Student: How can a binder hold a site that mixes an exposed strand and greasy side chains with a charged helix? The target is a response regulator from Sphingomonas: MCHALIIEDEPFIALGIQDLLEEQGVDTVDIAATEDEAVHSALSRQPDLITADVTLLDGNGPAAVGKIRDELGEIPVIYITGTPDRIPSLPRSSAILIKPFSAGLFRKTFAEAVEGEASGC

The starting binder is a nanobody, numbered sequentially along its chain: QVQLQESGGGLVQAGGSLRLSCAASGGTLGNGIIAWFRQAPGKAREFAAGIIPLYDTTDYEDSVKGRFTISRDNAKNTMYLQMNSLKPEDTAVYYCAARQPDPDGVTYNWRAMDYWGKGTQVTVSS

Predicted structure:
Amino acid sequence: MCHALIIEDEPFIALGIQDLLEEQGVDTVDIAATEDEAVHSALSRQPDLITADVTLLDGNGPAAVGKIRDELGEIPVIYITGTPDRIPSLPRSSAILIKPFSAGLFRKTFAEAVEGEASGC
Amino acid sequence: QVQLQESGGGLVQAGGSLRLSCAASGGTLGNGIIAWFRQAPGKAREFAAGIIPLYDTTDYEDSVKGRFTISRDNAKNTMYLQMNSLKPEDTAVYYCAARQPDPDGVTYNWRAMDYWGKGTQVTVSS
């Protein structure tokens, strides 16, 4: 079973990412709009993969991921950003996807991010 | 087909400096990722420094921050790694690598590089 967490505060964007993840065979998805909500969700059910928008209206995706990793250890993360001058730490990202992107690019990025991981994905 | 060739390695005493070069031929490095990796004896190859050319953004492995500087010269189709304050633990084979941009967008994944150089040895004596 593959469980993903989407950290995104725009609901239609989050639903679009959910559709793309489900096309990849992700079995269950949680959506969090804030750093606190993301941490709470991850502790409730540990994700096998996180997708995180870099910017949130209240907070940011990298901060949320950092808090999650402090509690649960390393989890594959795909960052999604439209703000390229605020790119997260490259060595600690599984992938960074720049908006706009196609479904095909998302599929390739997902496959590369989960490759070699001991995850349900 | 892009080919990458490293140069500038050698033996240096601790505290010294080296500048590595990575020349590309058969194509340009483009807007993808260009990076230096290193492999110490008996260890896995690891990321050291990278550039995202499209956004002129650089990043570094924590152990080399403040000591190493990655740069490029587009006119020469060449990437550089300036290594200062070298330590014996920096002893490794240094590889340059490049990832082409994807045709329908941009993604950055350090574990999926398309082209690798053959490596250049850096040895730092105590």

Tutor: It has to pair with backbone, cover nonpolar surface and accommodate charges all at once. Every structure and change in binding here is computed, not measured. The reference is the best design so far.

Student: In the binder's CDR3, Y108 pairs backbones with target I96 and lies against I96 and I98. True or false: Y108L strengthens predicted binding.

Tutor: True, and it becomes the reference. Leucine keeps the backbone bond and touches target I87, L90 and I96, so its branched shape may suit this nonpolar patch better.

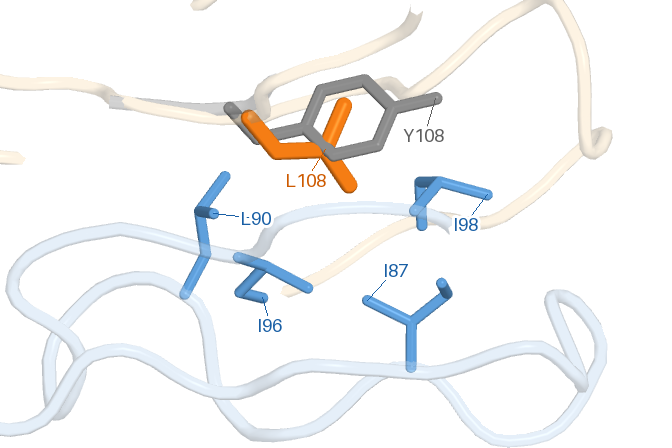
Y108L beside target I87, L90, I96 and I98, with the old side chain gray, the new one orange and target residues blue. These views use one predicted model apiece and draw its polar contacts as dashes; the text follows the consensus of the predictions, so the two can differ.

Student: Binder Y55, in CDR2, rests on target P84 and I98, while L108 covers that patch. Could Y55W/L108S cost some modelled grip?

Tutor: Yes, the predicted grip loosens greatly, and no reliable pose emerges. Serine may leave the patch uncovered, but the two swaps share the result.

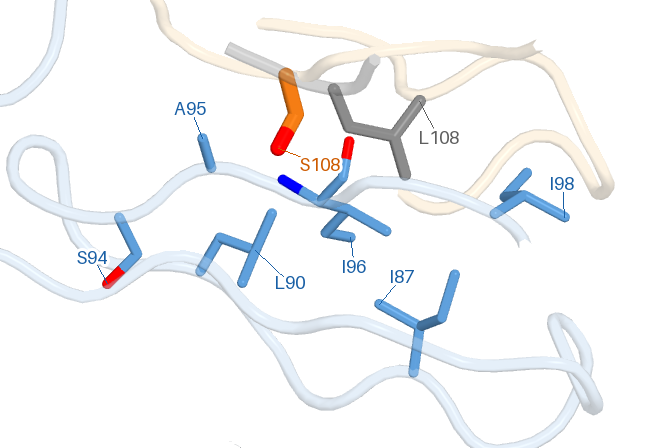
L108S near target I87, L90, I96 and I98.

Student: A112 in CDR3 leans on the target's E112. Is the A112G mutant a better predicted binder than the reference?

Tutor: No, they are on par. Glycine only grazes the glutamate, suggesting that the methyl group contributes little.

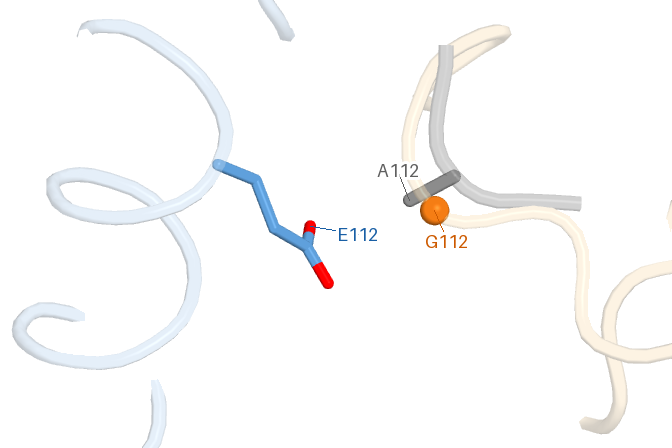
A112G beside target E112.

Student: Binder T107, in CDR3, hydrogen-bonds to target T109, and L108 touches target I87, L90 and I96. Explain whether T107L/L108F gains or loses computed affinity.

Tutor: Neither; predicted affinity is conserved, so the reference stays. L107 trades the hydrogen bond for contact with target L105 while still touching T109. F108 keeps the backbone pairing and meets target I96 and I98. Gains and losses might cancel.

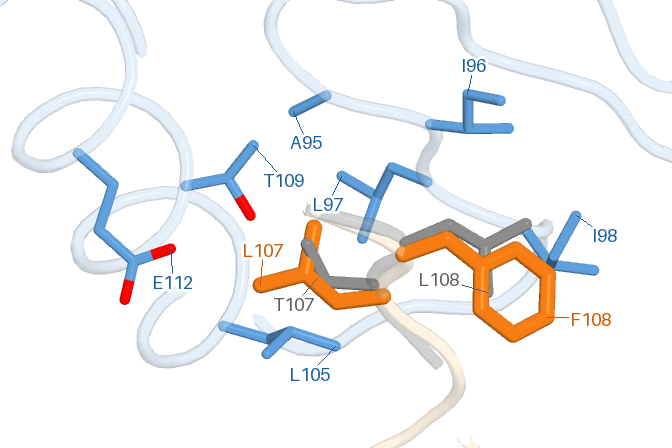
T107L/L108F among target I96, I98, L105 and T109.

Student: T57 in CDR2 has no steady partner, and T107 bonds to target T109. True or false: T57R/T107S strengthens modelled binding.

Tutor: True, and both swaps carry forward. R57 lies against target I87 and hydrogen-bonds to the backbone of I87 and P88; arginine's long reach and hydrogen-bond donors plausibly suit this loop. S107 keeps the bond to target T109 and touches L105. Neither swap can claim the gain alone.

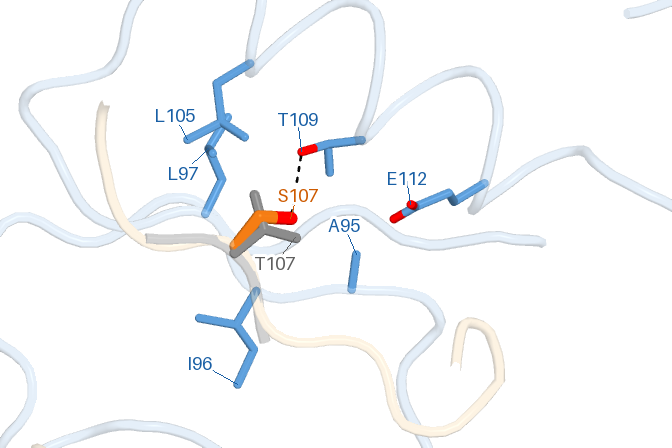
T107S near target L97, L105 and T109.

Student: With binder S107 sitting against target L105 and T109, could S107Y cost some predicted grip?

Tutor: Yes, the modelled grip loosens sharply. Tyrosine touches target L105, T109 and E112 and even hydrogen-bonds to E112, but binder F47 loses target P91 and binder A112 loses target E112. The ring probably nudges the binder out of place.

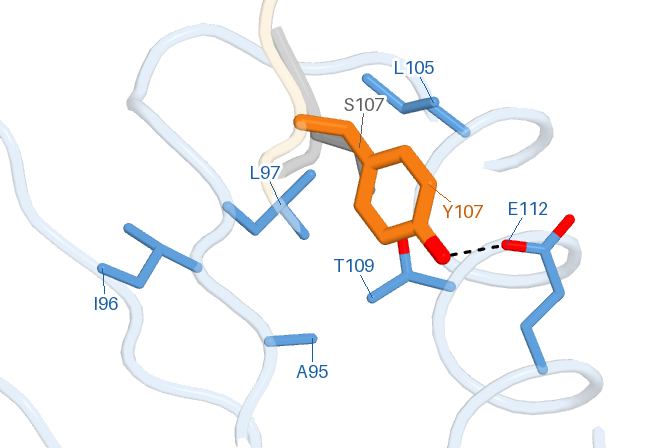
S107Y beside target L105, T109 and E112.

Student: Binder L108 pairs with target I96. Its neighbour N109 bonds to the backbone of target S94 and touches A95. Is L108Y/N109K a better predicted binder?

Tutor: No, it is far poorer, with no trustworthy pose. Restoring tyrosine undoes an earlier gain, and a long, charged lysine may fit badly beside the strand, though their effects cannot be separated.

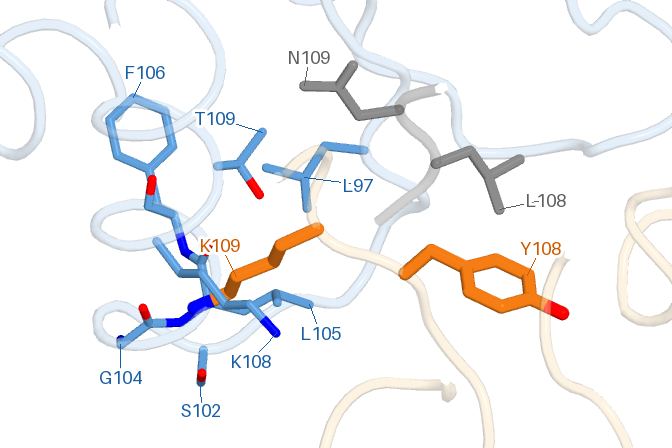
L108Y/N109K laid onto the earlier design's pose, near target L105, K108 and T109.

Student: I33 in CDR1 makes no steady contact with the target. Explain whether I33L gains or loses computed affinity.

Tutor: It gains predicted affinity and becomes the reference. Leucine has no steady partner either, so the contacts do not explain the gain.

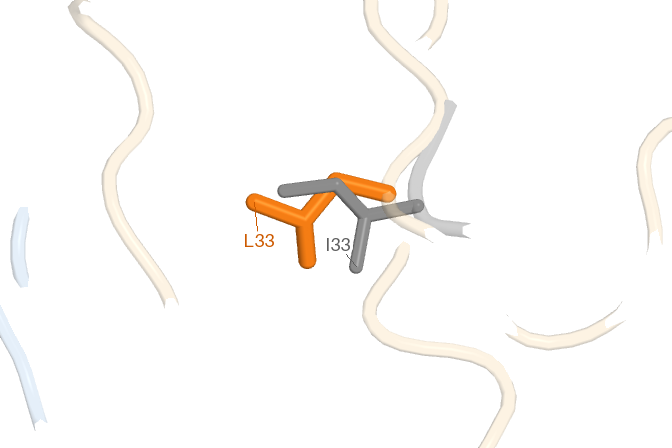
I33L, with no target residue close enough to be drawn.

Student: Binder S107 still touches target L105 and bonds to T109. True or false: S107F strengthens predicted binding.

Tutor: False; it gets much weaker in the model. Phenylalanine touches target A95, L105, T109 and E112 but gives up the hydrogen bond. Since tyrosine also fares badly, a rigid ring seems too bulky between this strand and helix, however much it touches.

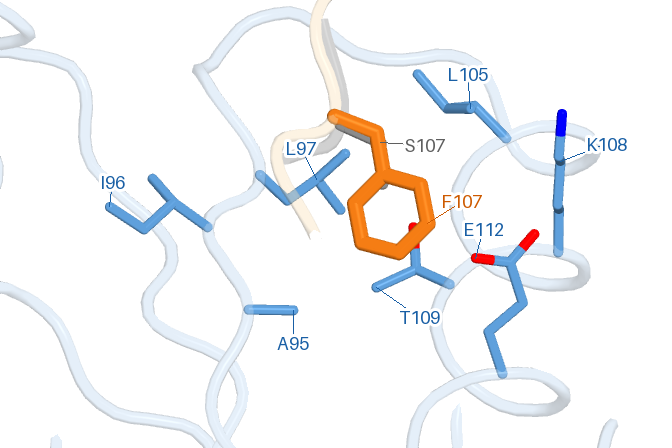
S107F among target A95, L105, T109 and E112.

Student: Binder Y55 now rests on target P84 and I87, and D104 in CDR3 hydrogen-bonds to target S102. Could Y55D/D104S cost some modelled grip?

Tutor: Yes, the predicted loss is large. S104 still bonds to target S102 and adds a backbone bond, whereas D55 has no steady partner. Replacing a ring with a charge beside nonpolar residues is the likelier cause, though neither swap is isolated.

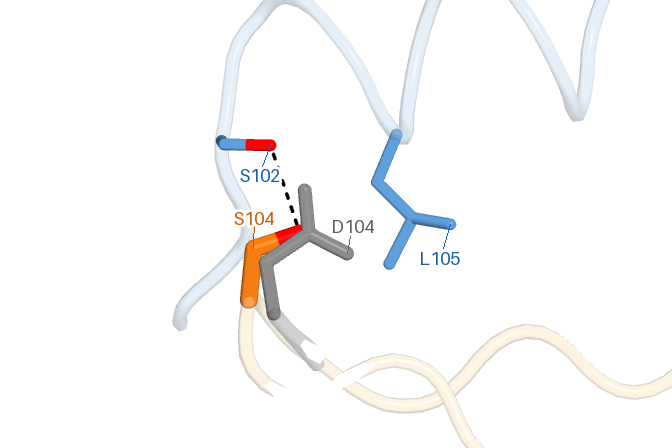
D104S near target S102 and L105.

Student: In CDR3, R99 forms a salt bridge with target E112 but sits near the like charge of target K108. R111 forms one with target E117. Is R99K/R111W a better predicted binder?

Tutor: No, they are on par, and the reference stays. Both bridges go, and K99 remains near target K108. W111 settles against target P91 and R92, which may compensate.

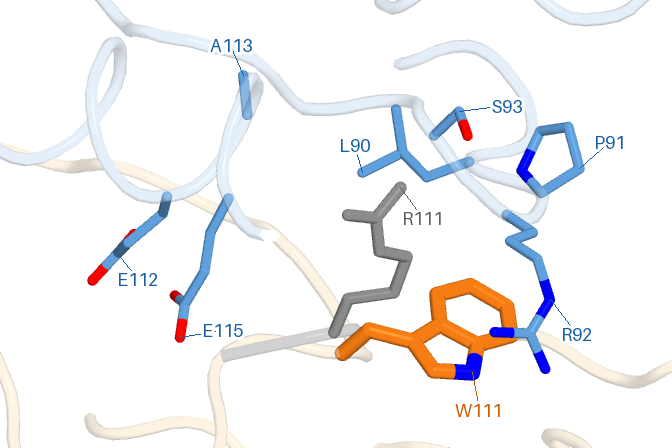
R111W near target P91, R92 and S93.

Student: Starting from those same two salt bridges, explain whether R99G/R111W gains or loses computed affinity.

Tutor: It loses predicted affinity. G99 has no steady contact, W111 touches only target R92, and binder D104 loses its bond to target S102. This differs from the previous mutant only at 99, where lysine also lacks the bridge, so perhaps a long side chain helps support CDR3.

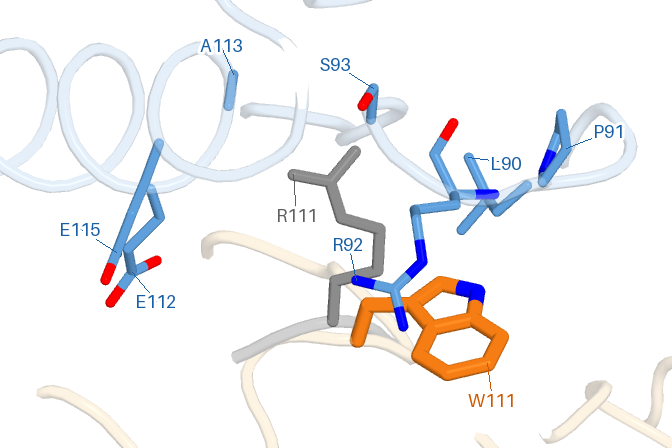
R111W beside target P91, R92 and S93.

Student: Binder Y55 lies on target P84 and I87. True or false: Y55W alone strengthens predicted binding.

Tutor: False; it is essentially unchanged, so tyrosine stays. Tryptophan spreads over target T81, T83, P84, I87 and I98, while binder R57 loses its bond to I87. Either ring seems to serve, which points to L108S in the earlier Y55W/L108S loss, although the background differs.

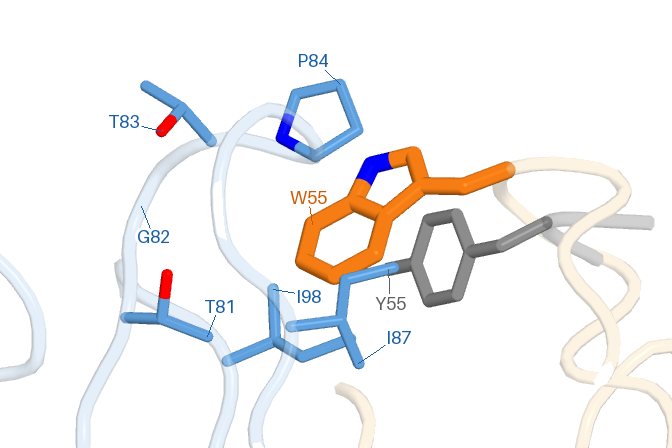
Y55W over target T81, T83, P84, I87 and I98.

Student: W110 in CDR3 touches target L90 and bonds to its backbone, and R111 pairs with target E117. Could W110T/R111H cost some modelled grip?

Tutor: No, the predicted grip tightens, and both swaps join the reference. T110 touches target L90 without the hydrogen bond, and H111 merely brushes S93. Meanwhile binder F47, in the framework, gains target L90, and I52, in CDR2, gains I87 and L90. Smaller residues may let the binder settle onto this loop, but the credit belongs to the pair.

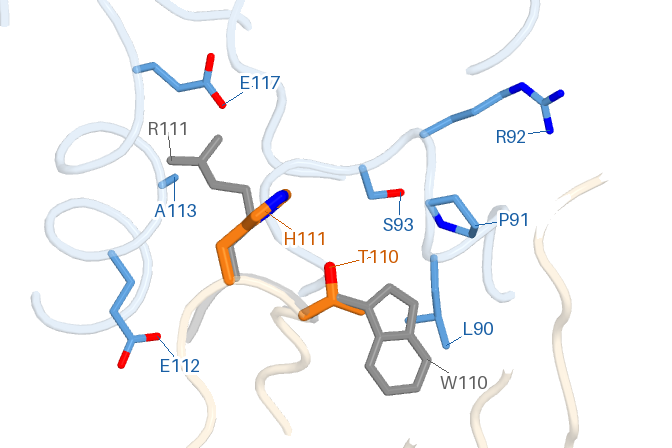
W110T/R111H near target L90, P91, S93 and E117.

Student: Binder A112 still leans on target E112. Is A112I a better predicted binder?

Tutor: No, it is far poorer. Isoleucine touches the same glutamate, so its contacts reveal little. Since glycine is tolerated, I suspect that a bulky, greasy group crowds the charged side chain.

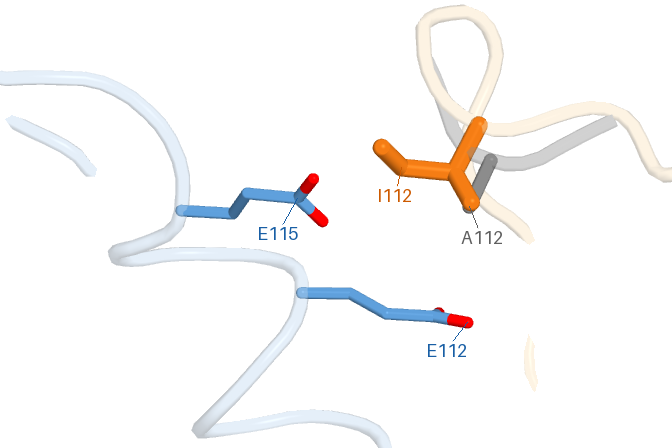
A112I near target E112 and E115.

Student: Binder L108 now touches target I96 and pairs with its backbone. Explain whether L108Y alone gains or loses computed affinity.

Tutor: It loses a great deal of predicted affinity. Tyrosine keeps both interactions, so contacts do not account for this. Phenylalanine passed in an earlier double mutant, so the extra hydroxyl may be the awkward part in these nonpolar surroundings.

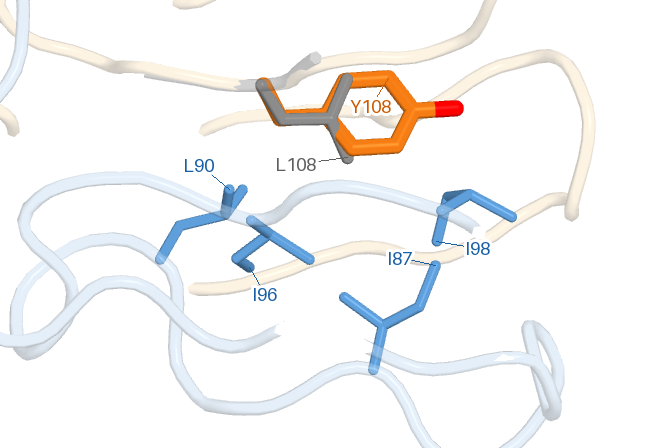
L108Y beside target I87, L90, I96 and I98.

Student: Binder S107 touches target L105 and offers its hydroxyl to T109. True or false: S107A strengthens modelled binding.

Tutor: False; predicted binding is essentially unchanged, and serine stays. Alanine keeps the contact with target L105 without the hydrogen bond, while binder L108 regains target I87 and L90. Fit appears to matter more than the hydroxyl.

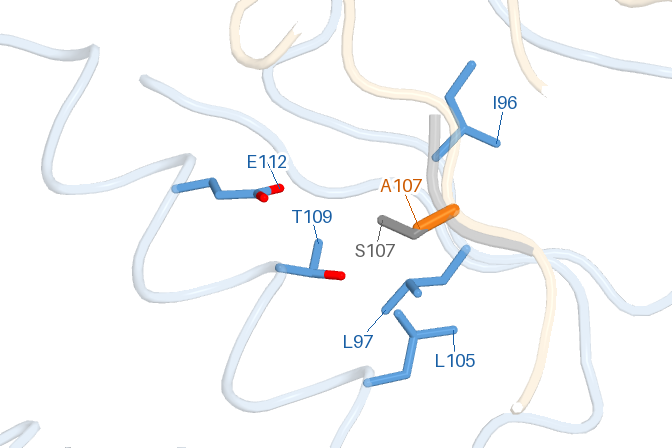
S107A near target L105 and T109.

Student: G105 in CDR3 just skims target P100 and L105, and binder L108 pairs with target I96. Could G105R/L108D cost some predicted grip?

Tutor: Yes, the modelled grip loosens drastically, leaving no dependable pose. Aspartate would bring charge into the nonpolar patch, and arginine could strain a loop that relies on glycine. Either might be responsible.

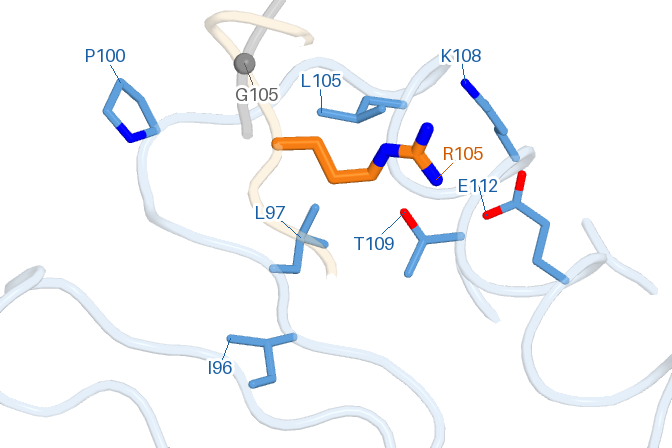
G105R laid onto the earlier design's pose, near target P100, L105 and K108.

Student: Which design is best overall, and what does this target want?

Tutor: The best carries I33L/T57R/T107S/Y108L/W110T/R111H. It is predicted to bind far better than the start, with a confidently modelled interface: QVQLQESGGGLVQAGGSLRLSCAASGGTLGNGLIAWFRQAPGKAREFAAGIIPLYDRTDYEDSVKGRFTISRDNAKNTMYLQMNSLKPEDTAVYYCAARQPDPDGVSLNTHAMDYWGKGTQVTVSS

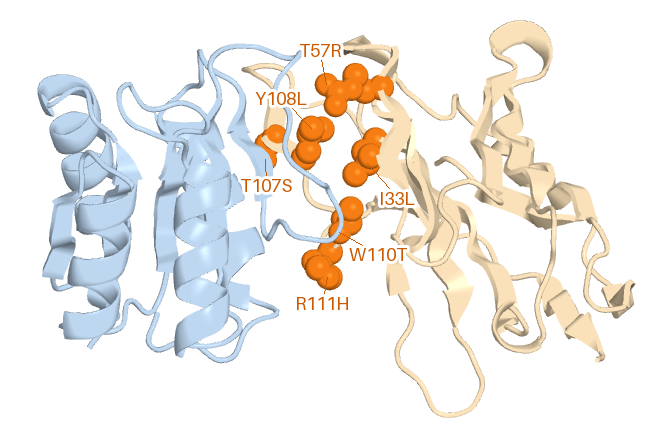
The final complex, with the target pale blue, the binder pale orange and side chains that differ from the start as orange spheres.

Tutor: The predictions favor a CDR3 that runs along the target's strand, with binder V106 and L108 pairing backbones with target I98 and I96. Leucine is preferred at 108. Tyrosine does worse, and serine and aspartate appear only in double mutants that lose their pose.

Binder F47, I52, Y55 and T110 cover the target's nonpolar P84, I87, L90 and P91, with either tyrosine or tryptophan serving at 55. Binder R57 and D59 hydrogen-bond to that loop's backbone. Around this core, binder D62, R99 and D102 form salt bridges with target R92, E112 and K108 respectively, though not all are tested.

The predictions also favor small residues facing the helix, serine or alanine at binder 107 and alanine or glycine at 112, along with a long side chain at 99, leucine at 33 and the T110/H111 pair. They argue against aromatic rings at 107, isoleucine at 112, glycine at 99 and, less certainly, charge at 55 or 108. On this surface, a good fit appears to count for more than extra contacts.